Fitting a minibinder to an HNH endonuclease domain-containing protein

A surface that mixes aromatic rings, prolines and positively charged side chains poses a problem of balance: a binder has to cover the nonpolar patches while leaving the charges either paired or in water. That was the problem facing an 87-residue helical minibinder directed at an HNH endonuclease domain-containing protein from Halomonadaceae. Every structure and binding outcome described here was computed, not measured.

The target sequence, possibly one domain of the full protein: MEQFWGSKVASLKPIIRVVLNRKEYRDSIQKYLRGDIEWGHRSLSDVKKLTRDILREEQNEICPYCQRIIVVERRNTLEDIEHFLDKSRGYYRRHAFTATNLILSCHSCNMEKGTRDLGDSSIREARYLYPGLGRFRWPHPYYDDIAACVRKEPGPVYIVVDGSGREAEAENMIKDLKLNHLRNIESRHQVLTQRSRKITSILARFITSDRESCKRRLKLLIEVQEEIHKELY

The starting binder: FSESDFAEVLKAAIEEAERLVESGKPKGVIKKTLKYLIKKYPDFFAGYDPEERPKIIANLVKQLGFFLFEQFGDPFKDLFDKALKLA

A model of the two together, with the target as the first chain:
């Protein structure tokens, strides 16, 4: 039986490195890394905004952890730049602008993760991040394929995928983020049910339309409805 | 061969690529690093089937392109762009 080695495919590509290496951001990033400014400093606003924009597109607006659309509300406080290795830990400050340490997460996953240390001793000592550096506590958004390690099932619940090679890490992530806590299952079920009812209402209004633009929109809504029903039933 | 065997080879690749660039020898860094790895880890490469060996080499090249651009910037932009296409 063939074995996976050296052929693992990362779920995200580190394309934000192009932005992070721009000369106009270099001084402010170096000031942060030295400790002269903190993450919220105004000089970092532009690089952070552009990073968020690129990550949003690269992730198709999906949180890599819970695999759900990241909801953006007024003032956009529900969309967080997430450091996989938490930058508030001193030994990870050097990785705060490392491309493979940055994703967008939904606010709930960011808050539930908090300041949790996802690295081991080798990772805490590392100057550079790369695949196989050590044992991450969760499947890694760039070095692994989280969606291949953790599957959504009816409930809606999250299931560890057997055979991924990251079963323990997937279990840790589900548990740490409380993805299968009853209140979260119930909340997700309610949101999906409400969304399904709204789509049904929209489809009912379009049933009498012959416009071509309506046909494409109807097809999209039917596809979304089918995906919602896969999670409910 | 295992994920830990690849990780050991990749760590050595990164260290050699870093050494080459920091010593002022960045030209052909990928080719030089691969040549070094084949000499240092001959059993690792010989252990792959002929169809799989190019894939492992491509993965090493991809990871080196990501590393070199991240660490040393614009001189390695072309390698990074190629690494993205491999991903």
């Amino acid at each position: 039986m063939e074995q996976f080695w050296g052929s693992k495919v990362a779920s995200l590509k580190p394309i934000i490195r192009v932005v992070l290496n721009r000369k106009e951001y270099r001084d402010s990033i170096q000031k942060y890394l030295r400790g002269d400014i903190e993450w919220g400093h105004r000089s970092l606003s532009d690089v952070k905004k552009l990073t968020r924009d690129i990550l949003r597109e690269e992730q198709n607006e999906i949180c890599p952890y819970c695999q759900r659309i990241i909801v953006v509300e007024r003032r956009n406080t529900l969309e967080d730049i997430e450091h996989f290795l938490d930058k508030s830990r001193g030994y990870y400050r050097r990785h705060a602008f490392t491309a493979t340490n940055l994703i967008l997460s939904c606010h709930s996953c960011n808050m539930e993760k908090g300041t949790r240390d996802l690295g081991d001793s080798s990772i805490r000592e590392a100057r550079y991040l790369y695949p196989g550096l050590g044992r991450f506590r969760w499947p890694h958004p760039y070095y692994d394929d989280i969606a291949a390690c953790v599957r959504k099932e009816p409930g809606p619940v999250y299931i560890v995928v057997d055979g991924s090679g990251r079963e323990a890490e997937a279990e840790n992530m589900i548990k740490d983020l409380k993805l299968n806590h009853l209140r979260n299952i119930e909340s997700r079920h309610q949101v999906l049910t409400q969304r399904s009812r709204k789509i049904t209402s929209i489809l009912a209004r379009f049933i009498t339309s012959d416009r071509e633009s309506c046909k494409r929109r109807l097809k999209l809504l039917i596809e979304v409805q089918e995906e919602i029903h896969k999670e409910l039933y | 061969f295992s994920e830990s065997d690849f990780a050991e080879v990749l760590k050595a690749a990164i260290e050699e690529a870093e050494r080459l660039v920091e010593s002022g020898k960045p030209k052909g860094v990928i080719k030089k690093t691969l040549k070094y790895l084949i000499k240092k880890y001959p059993d690792f490469f010989a252990g792959y089937d002929p169809e799989e060996r190019p894939k492992i080499i491509a993965n090493l090249v991809k990871q080196l392109g990501f590393f070199l651009f991240e660490q040393f910037g614009d001189p390695f932009k072309d390698l990074f762009d190629k690494a993205l296409k491999l991903a």

In the starting model, binder helix 1 lay against a target loop bearing Arg127, Tyr128, Tyr130, Pro131 and Gly132. Binder helix 4 reached from that loop to target Pro14, Arg17, Val18 and Asn21, a patch that binder helix 5 also touched. Each variant was built on the running best and compared with it, and every substitution was in the binder.

Variant 1. Thr33→Val, in helix 2, appeared to boost predicted binding greatly. Neither threonine nor valine kept up any contact with the target, so the interface did not explain the gain. Valine is about the size of threonine but has a methyl group in place of the hydroxyl, and it may have improved the binder's own packing. The substitution was carried forward.

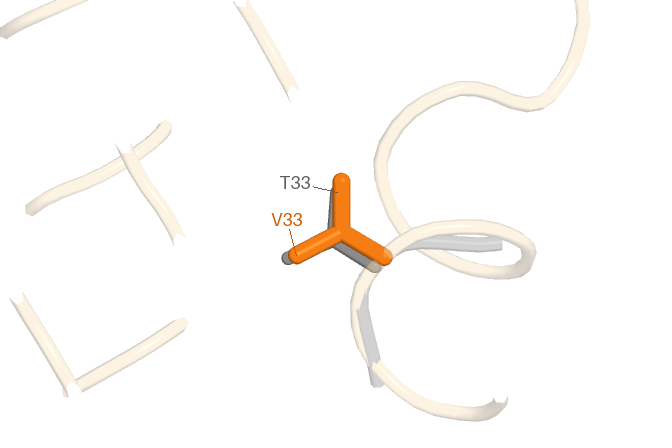
Thr33→Val, with the old side chain in gray and the new one in orange; target residues, blue in the close-ups, are too distant to be drawn here. Dashes in these pictures mark polar contacts in a single prediction; some don't hold up in repeat predictions, and the text doesn't count them.

Variant 2. The predicted affinity conferred by Phe67→Trp, in helix 4, trailed that of the running best by a wide margin. Phenylalanine had rested against target Tyr128, whereas the tryptophan variant could not be placed reliably on the target. Both side chains are aromatic, which suggested that the larger double ring was a poor fit for the space. Phe67 stayed.

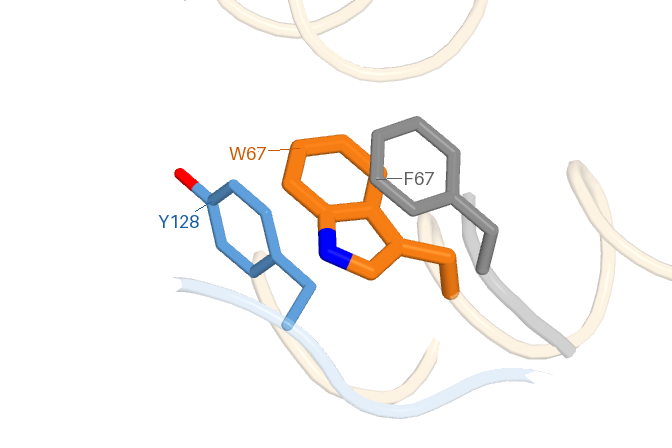
Phe67→Trp beside target Tyr128.

Variant 3. Were Ala7→Val adopted in helix 1, the target was expected to be held far more weakly. Alanine had sat against target Gly132, and with valine no dependable binding arrangement emerged. Glycine lets a neighbor come right up to its backbone, so there may have been no room for a branched side chain. Valine is also less suited to helices than alanine, which was retained.

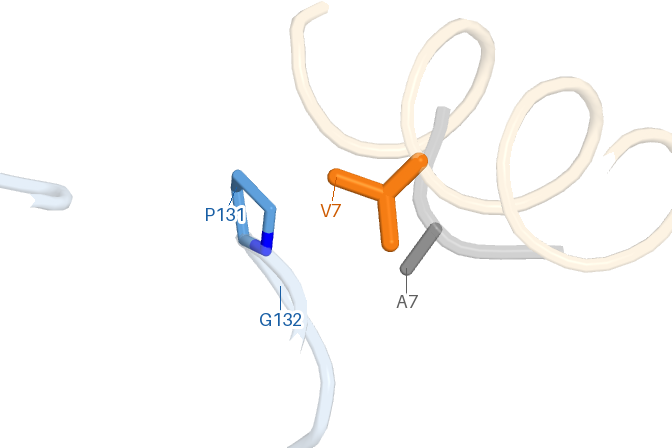
Ala7→Val with target Pro131 and Gly132.

Variant 4. In the modelling, Lys11→Leu in helix 1 appeared to compromise binding severely. Lysine had lain against target Tyr130, and its replacement left the binder's position uncertain. Lysine can lay its flexible carbon chain along a ring while keeping its charged tip in water, an arrangement that the shorter, branched leucine perhaps could not copy. The substitution was dropped.

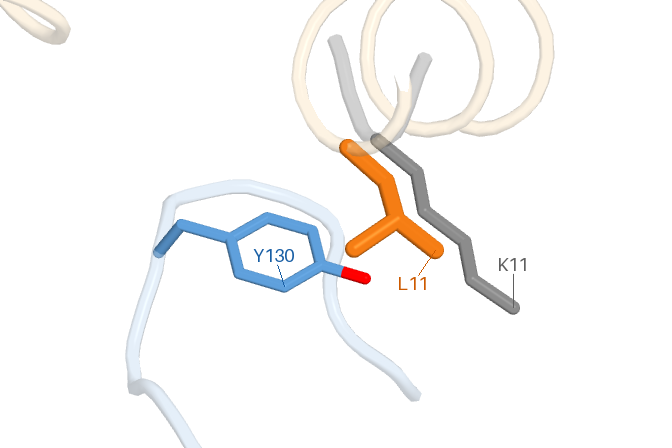
Lys11→Leu next to target Tyr130.

Variant 5. The computed affinity with Glu3→Phe, near the start of helix 1, fell far below that of the running best. Glutamate had formed a salt bridge with target Arg166, and the phenylalanine variant yielded no trustworthy complex. The likely cost was the loss of that charge pair, which a neutral ring cannot form. Glu3 was kept.

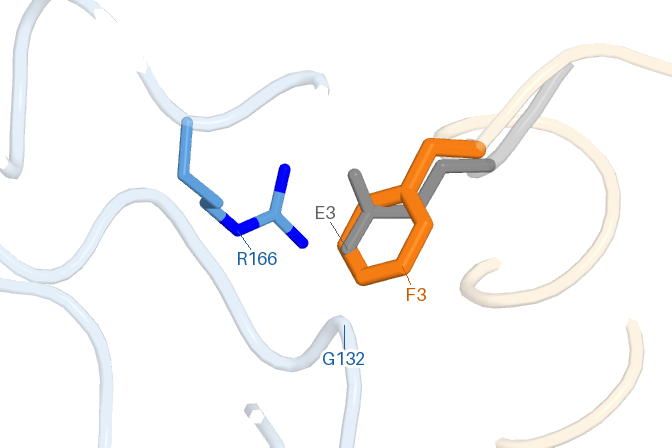
Glu3→Phe with target Gly132 and Arg166.

Variant 6. With Phe67→Met in helix 4, the binder was predicted to hold the target much more loosely. Methionine still touched target Tyr128 and added a backbone hydrogen bond to it, but the binder shifted. The salt bridge to target Arg127 passed from binder Glu18 to Glu22, and binder Glu70 gained a hydrogen bond to target Tyr128. Binder Phe66 left target Pro14 for target Arg17, with which binder Phe69 lost contact. New contacts thus did not guarantee a better interface, and the rigid phenyl ring may have seated the helix better than a flexible chain could. The running best was unchanged.

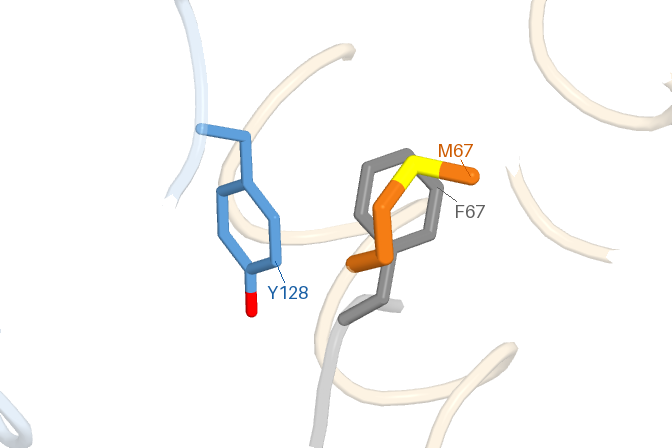
Phe67→Met beside target Tyr128.

Variant 7. Phe66→Leu, in helix 4, appeared to weaken predicted binding sharply. The phenyl ring had covered target Pro14, while leucine left the binder without a well-defined placement. Proline rings associate favorably with aromatic faces, so a smaller aliphatic group was probably a poor stand-in despite being hydrophobic. Phe66 remained.

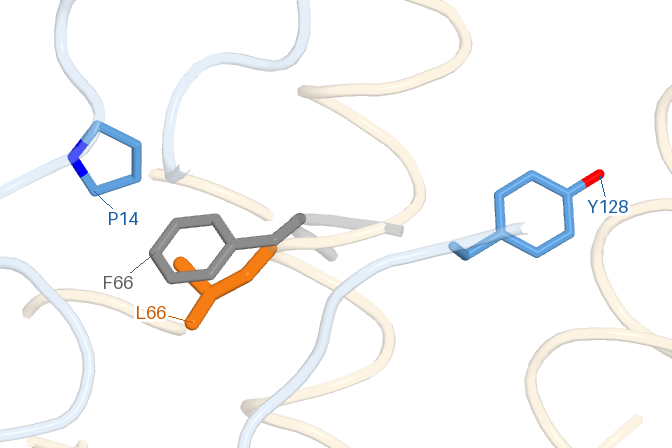
Phe66→Leu with target Pro14 and Tyr128.

Variant 8. The modelled affinity conferred by Phe67→Arg, in helix 4, lagged far behind that of the running best. The ring that had met target Tyr128 was gone, and no reliable binding mode was found. A positive charge near target Arg127 may have been unwelcome. However, tryptophan and methionine had also fared badly, so the broader inference was that this position favored the size and shape of phenylalanine. Arginine was set aside.

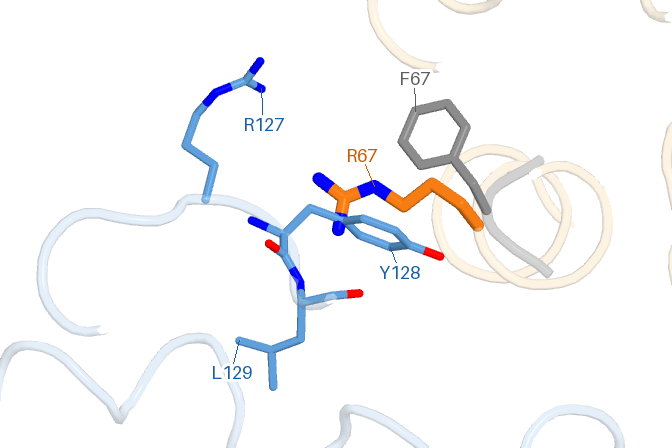
Phe67→Arg laid onto the earlier design's pose, with target Arg127, Tyr128 and Leu129.

Variant 9. Were Glu70→Tyr adopted in helix 4, the predicted grip on the target would be much weaker. Glutamate had nestled against target Arg17 and Thr98 and formed a salt bridge with the arginine. With tyrosine, the complex was too uncertain for contacts to be read. Losing the negative charge, adding a bulky ring, or both could have been responsible. Glu70 stayed.

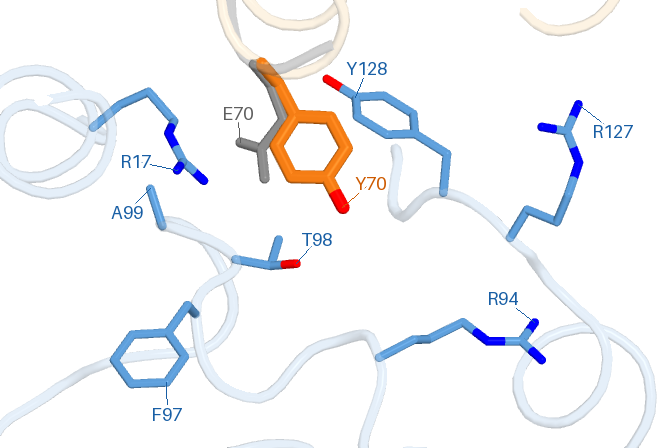
Glu70→Tyr laid onto the earlier design's pose, among target residues including Arg17, Phe97, Thr98 and Tyr128.

Variant 10. Gly73→Trp, in the loop after helix 4, appeared to do serious harm to computed binding. Glycine had only grazed target Asn21, and the tryptophan variant found no convincing position on the target. So faint a contact hardly explained the loss. The loop may have needed backbone angles that glycine reaches easily, or it may have lacked room for an indole ring. Glycine was retained.

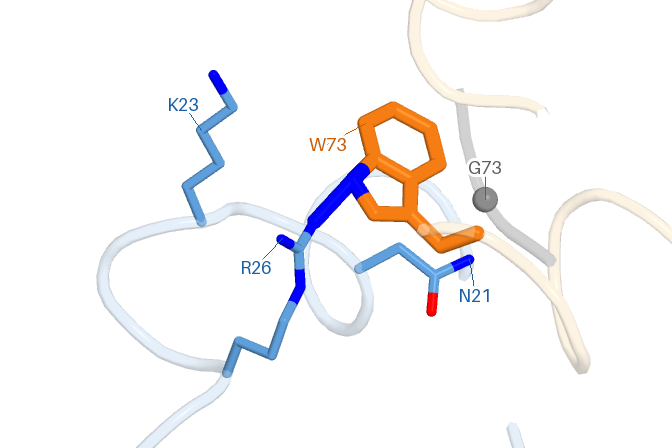
Gly73→Trp with target Asn21, Lys23 and Arg26.

Variant 11. The affinity expected from Leu10→Trp, in helix 1, fell far short of that of the running best. Leucine had pressed against target Tyr130, but with tryptophan the docking became doubtful. Binder Lys11 and Ile14 shared the same tyrosine, so extra bulk plausibly disturbed an already close fit. The substitution was not kept.

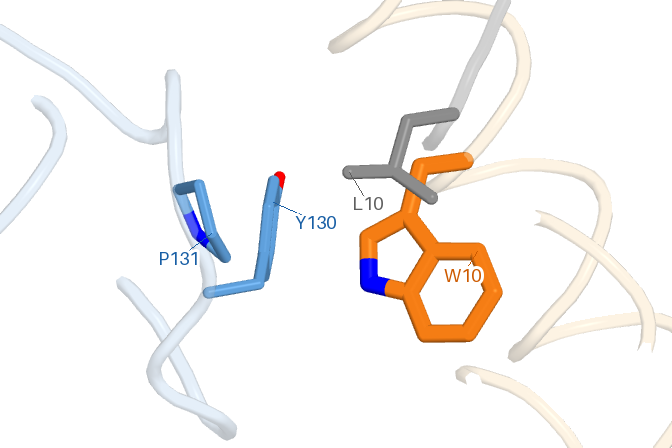
Leu10→Trp beside target Tyr130 and Pro131.

Variant 12. With Ile14→Ala in helix 1, the target was predicted to be held far less tightly. In the running best, isoleucine had touched both target Tyr128 and Tyr130, and trimming it left no dependable model of the complex. Alanine's single methyl group probably could not span the two rings, a reminder that too little side chain can be as costly as too much. Ile14 remained.

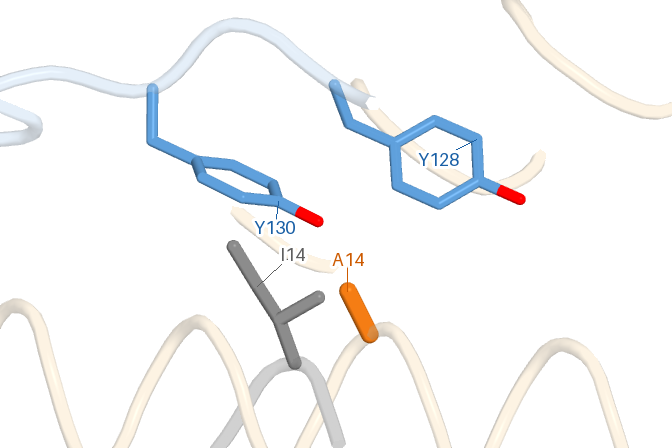
Ile14→Ala with target Tyr128 and Tyr130.

Variant 13. In the calculations, Phe69→Tyr in helix 4 appeared to boost binding. Like phenylalanine, tyrosine lay against target Arg17, Val18 and Asn21 and kept a backbone hydrogen bond to Asn21. These unchanged contacts did not account for the gain, although the added hydroxyl may have suited the partly polar surroundings while the ring preserved the packing. Tyr69 joined Val33 in the running best.

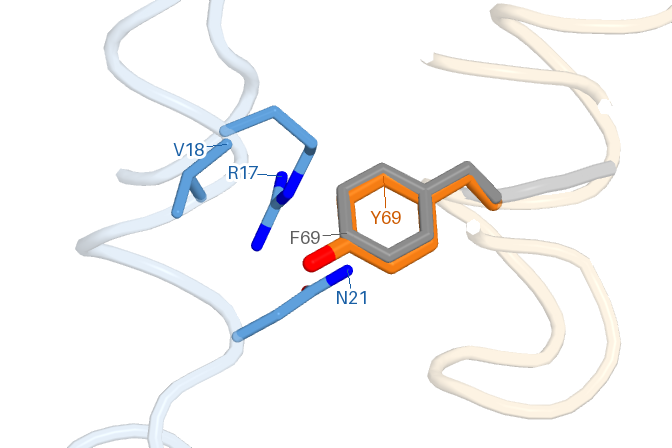
Phe69→Tyr with target Arg17, Val18 and Asn21.

Variant 14. The predicted affinity conferred by Gln63→Trp, in helix 4, exceeded that of the running best. Glutamine had leaned on target Pro131, and tryptophan kept that contact while also reaching target Tyr143. The broad indole probably covered these two ring-bearing residues better than a slender polar side chain could. Trp63 was carried forward with Val33 and Tyr69.

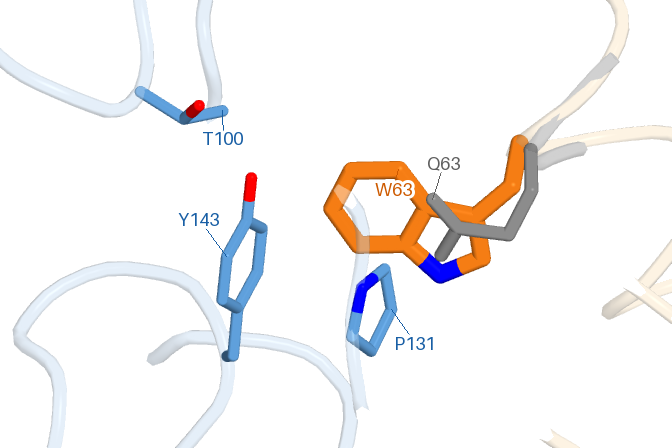
Gln63→Trp with target Thr100, Pro131 and Tyr143.

Variant 15. Were Tyr69→Glu adopted in helix 4, the target was expected to be held much more weakly. Tyrosine had covered target Arg17, Val18 and Asn21, with a backbone hydrogen bond to the asparagine, whereas the glutamate variant could not be positioned with any certainty. A nearby arginine evidently did not make an acid suitable. Since phenylalanine and tyrosine both supported the interface, ring packing seemed to be what mattered here. Tyr69 was kept.

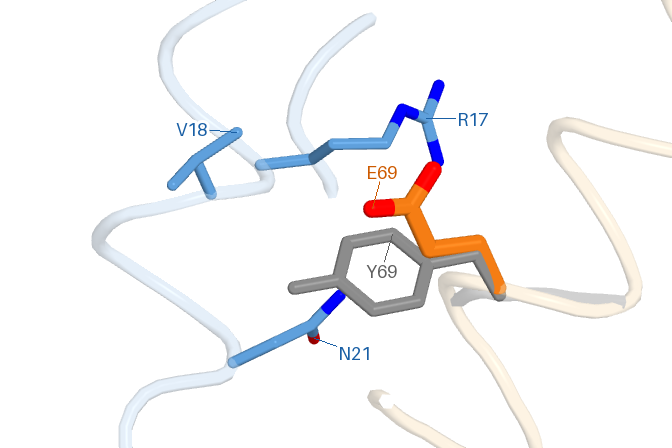
Tyr69→Glu with target Arg17, Val18 and Asn21.

The best design overall combined Thr33→Val, Gln63→Trp and Phe69→Tyr. Its interface was modelled with confidence, and its predicted binding was far better than that of the starting binder.

Its sequence: FSESDFAEVLKAAIEEAERLVESGKPKGVIKKVLKYLIKKYPDFFAGYDPEERPKIIANLVKWLGFFLYEQFGDPFKDLFDKALKLA

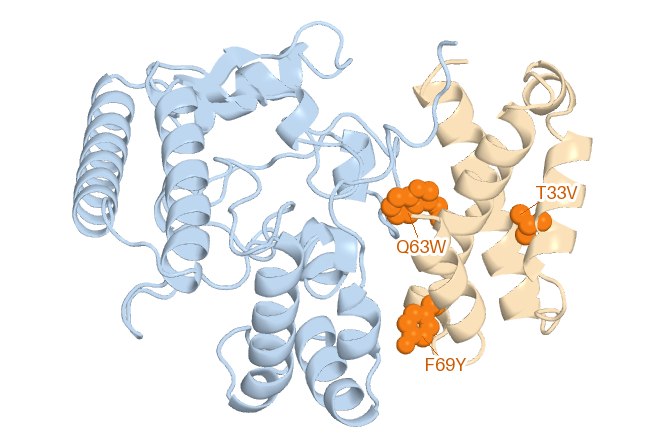
The whole final complex, with the target in pale blue, the binder in pale orange and the side chains that differ from the start as orange spheres.

Against this target, the predictions favored a set of well-matched aromatic rings on binder helix 4: tryptophan at 63 against target Pro131 and Tyr143, phenylalanine at 66 against target Pro14, phenylalanine at 67 against target Tyr128, and tyrosine at 69 across target Arg17, Val18 and Asn21. On binder helix 1, they favored a small alanine at 7 opposite target Gly132, with Leu10, Lys11 and Ile14 gathered around target Tyr130. Binder glutamates at 3, 18 and 70 paired with target Arg166, Arg127 and Arg17, respectively, although position 18 was never varied. Away from the interface, valine was preferred to threonine at binder position 33.

The predictions disfavored trading the binder's acids at 3 and 70 for rings, adding bulk at 7, 10 or 73, putting leucine at 11, shrinking 14, enlarging the ring at 67, or removing the rings at 66, 67 and 69. Of the larger side chains tried, only those at 63 and 69 helped, and both preserved the contacts already made there.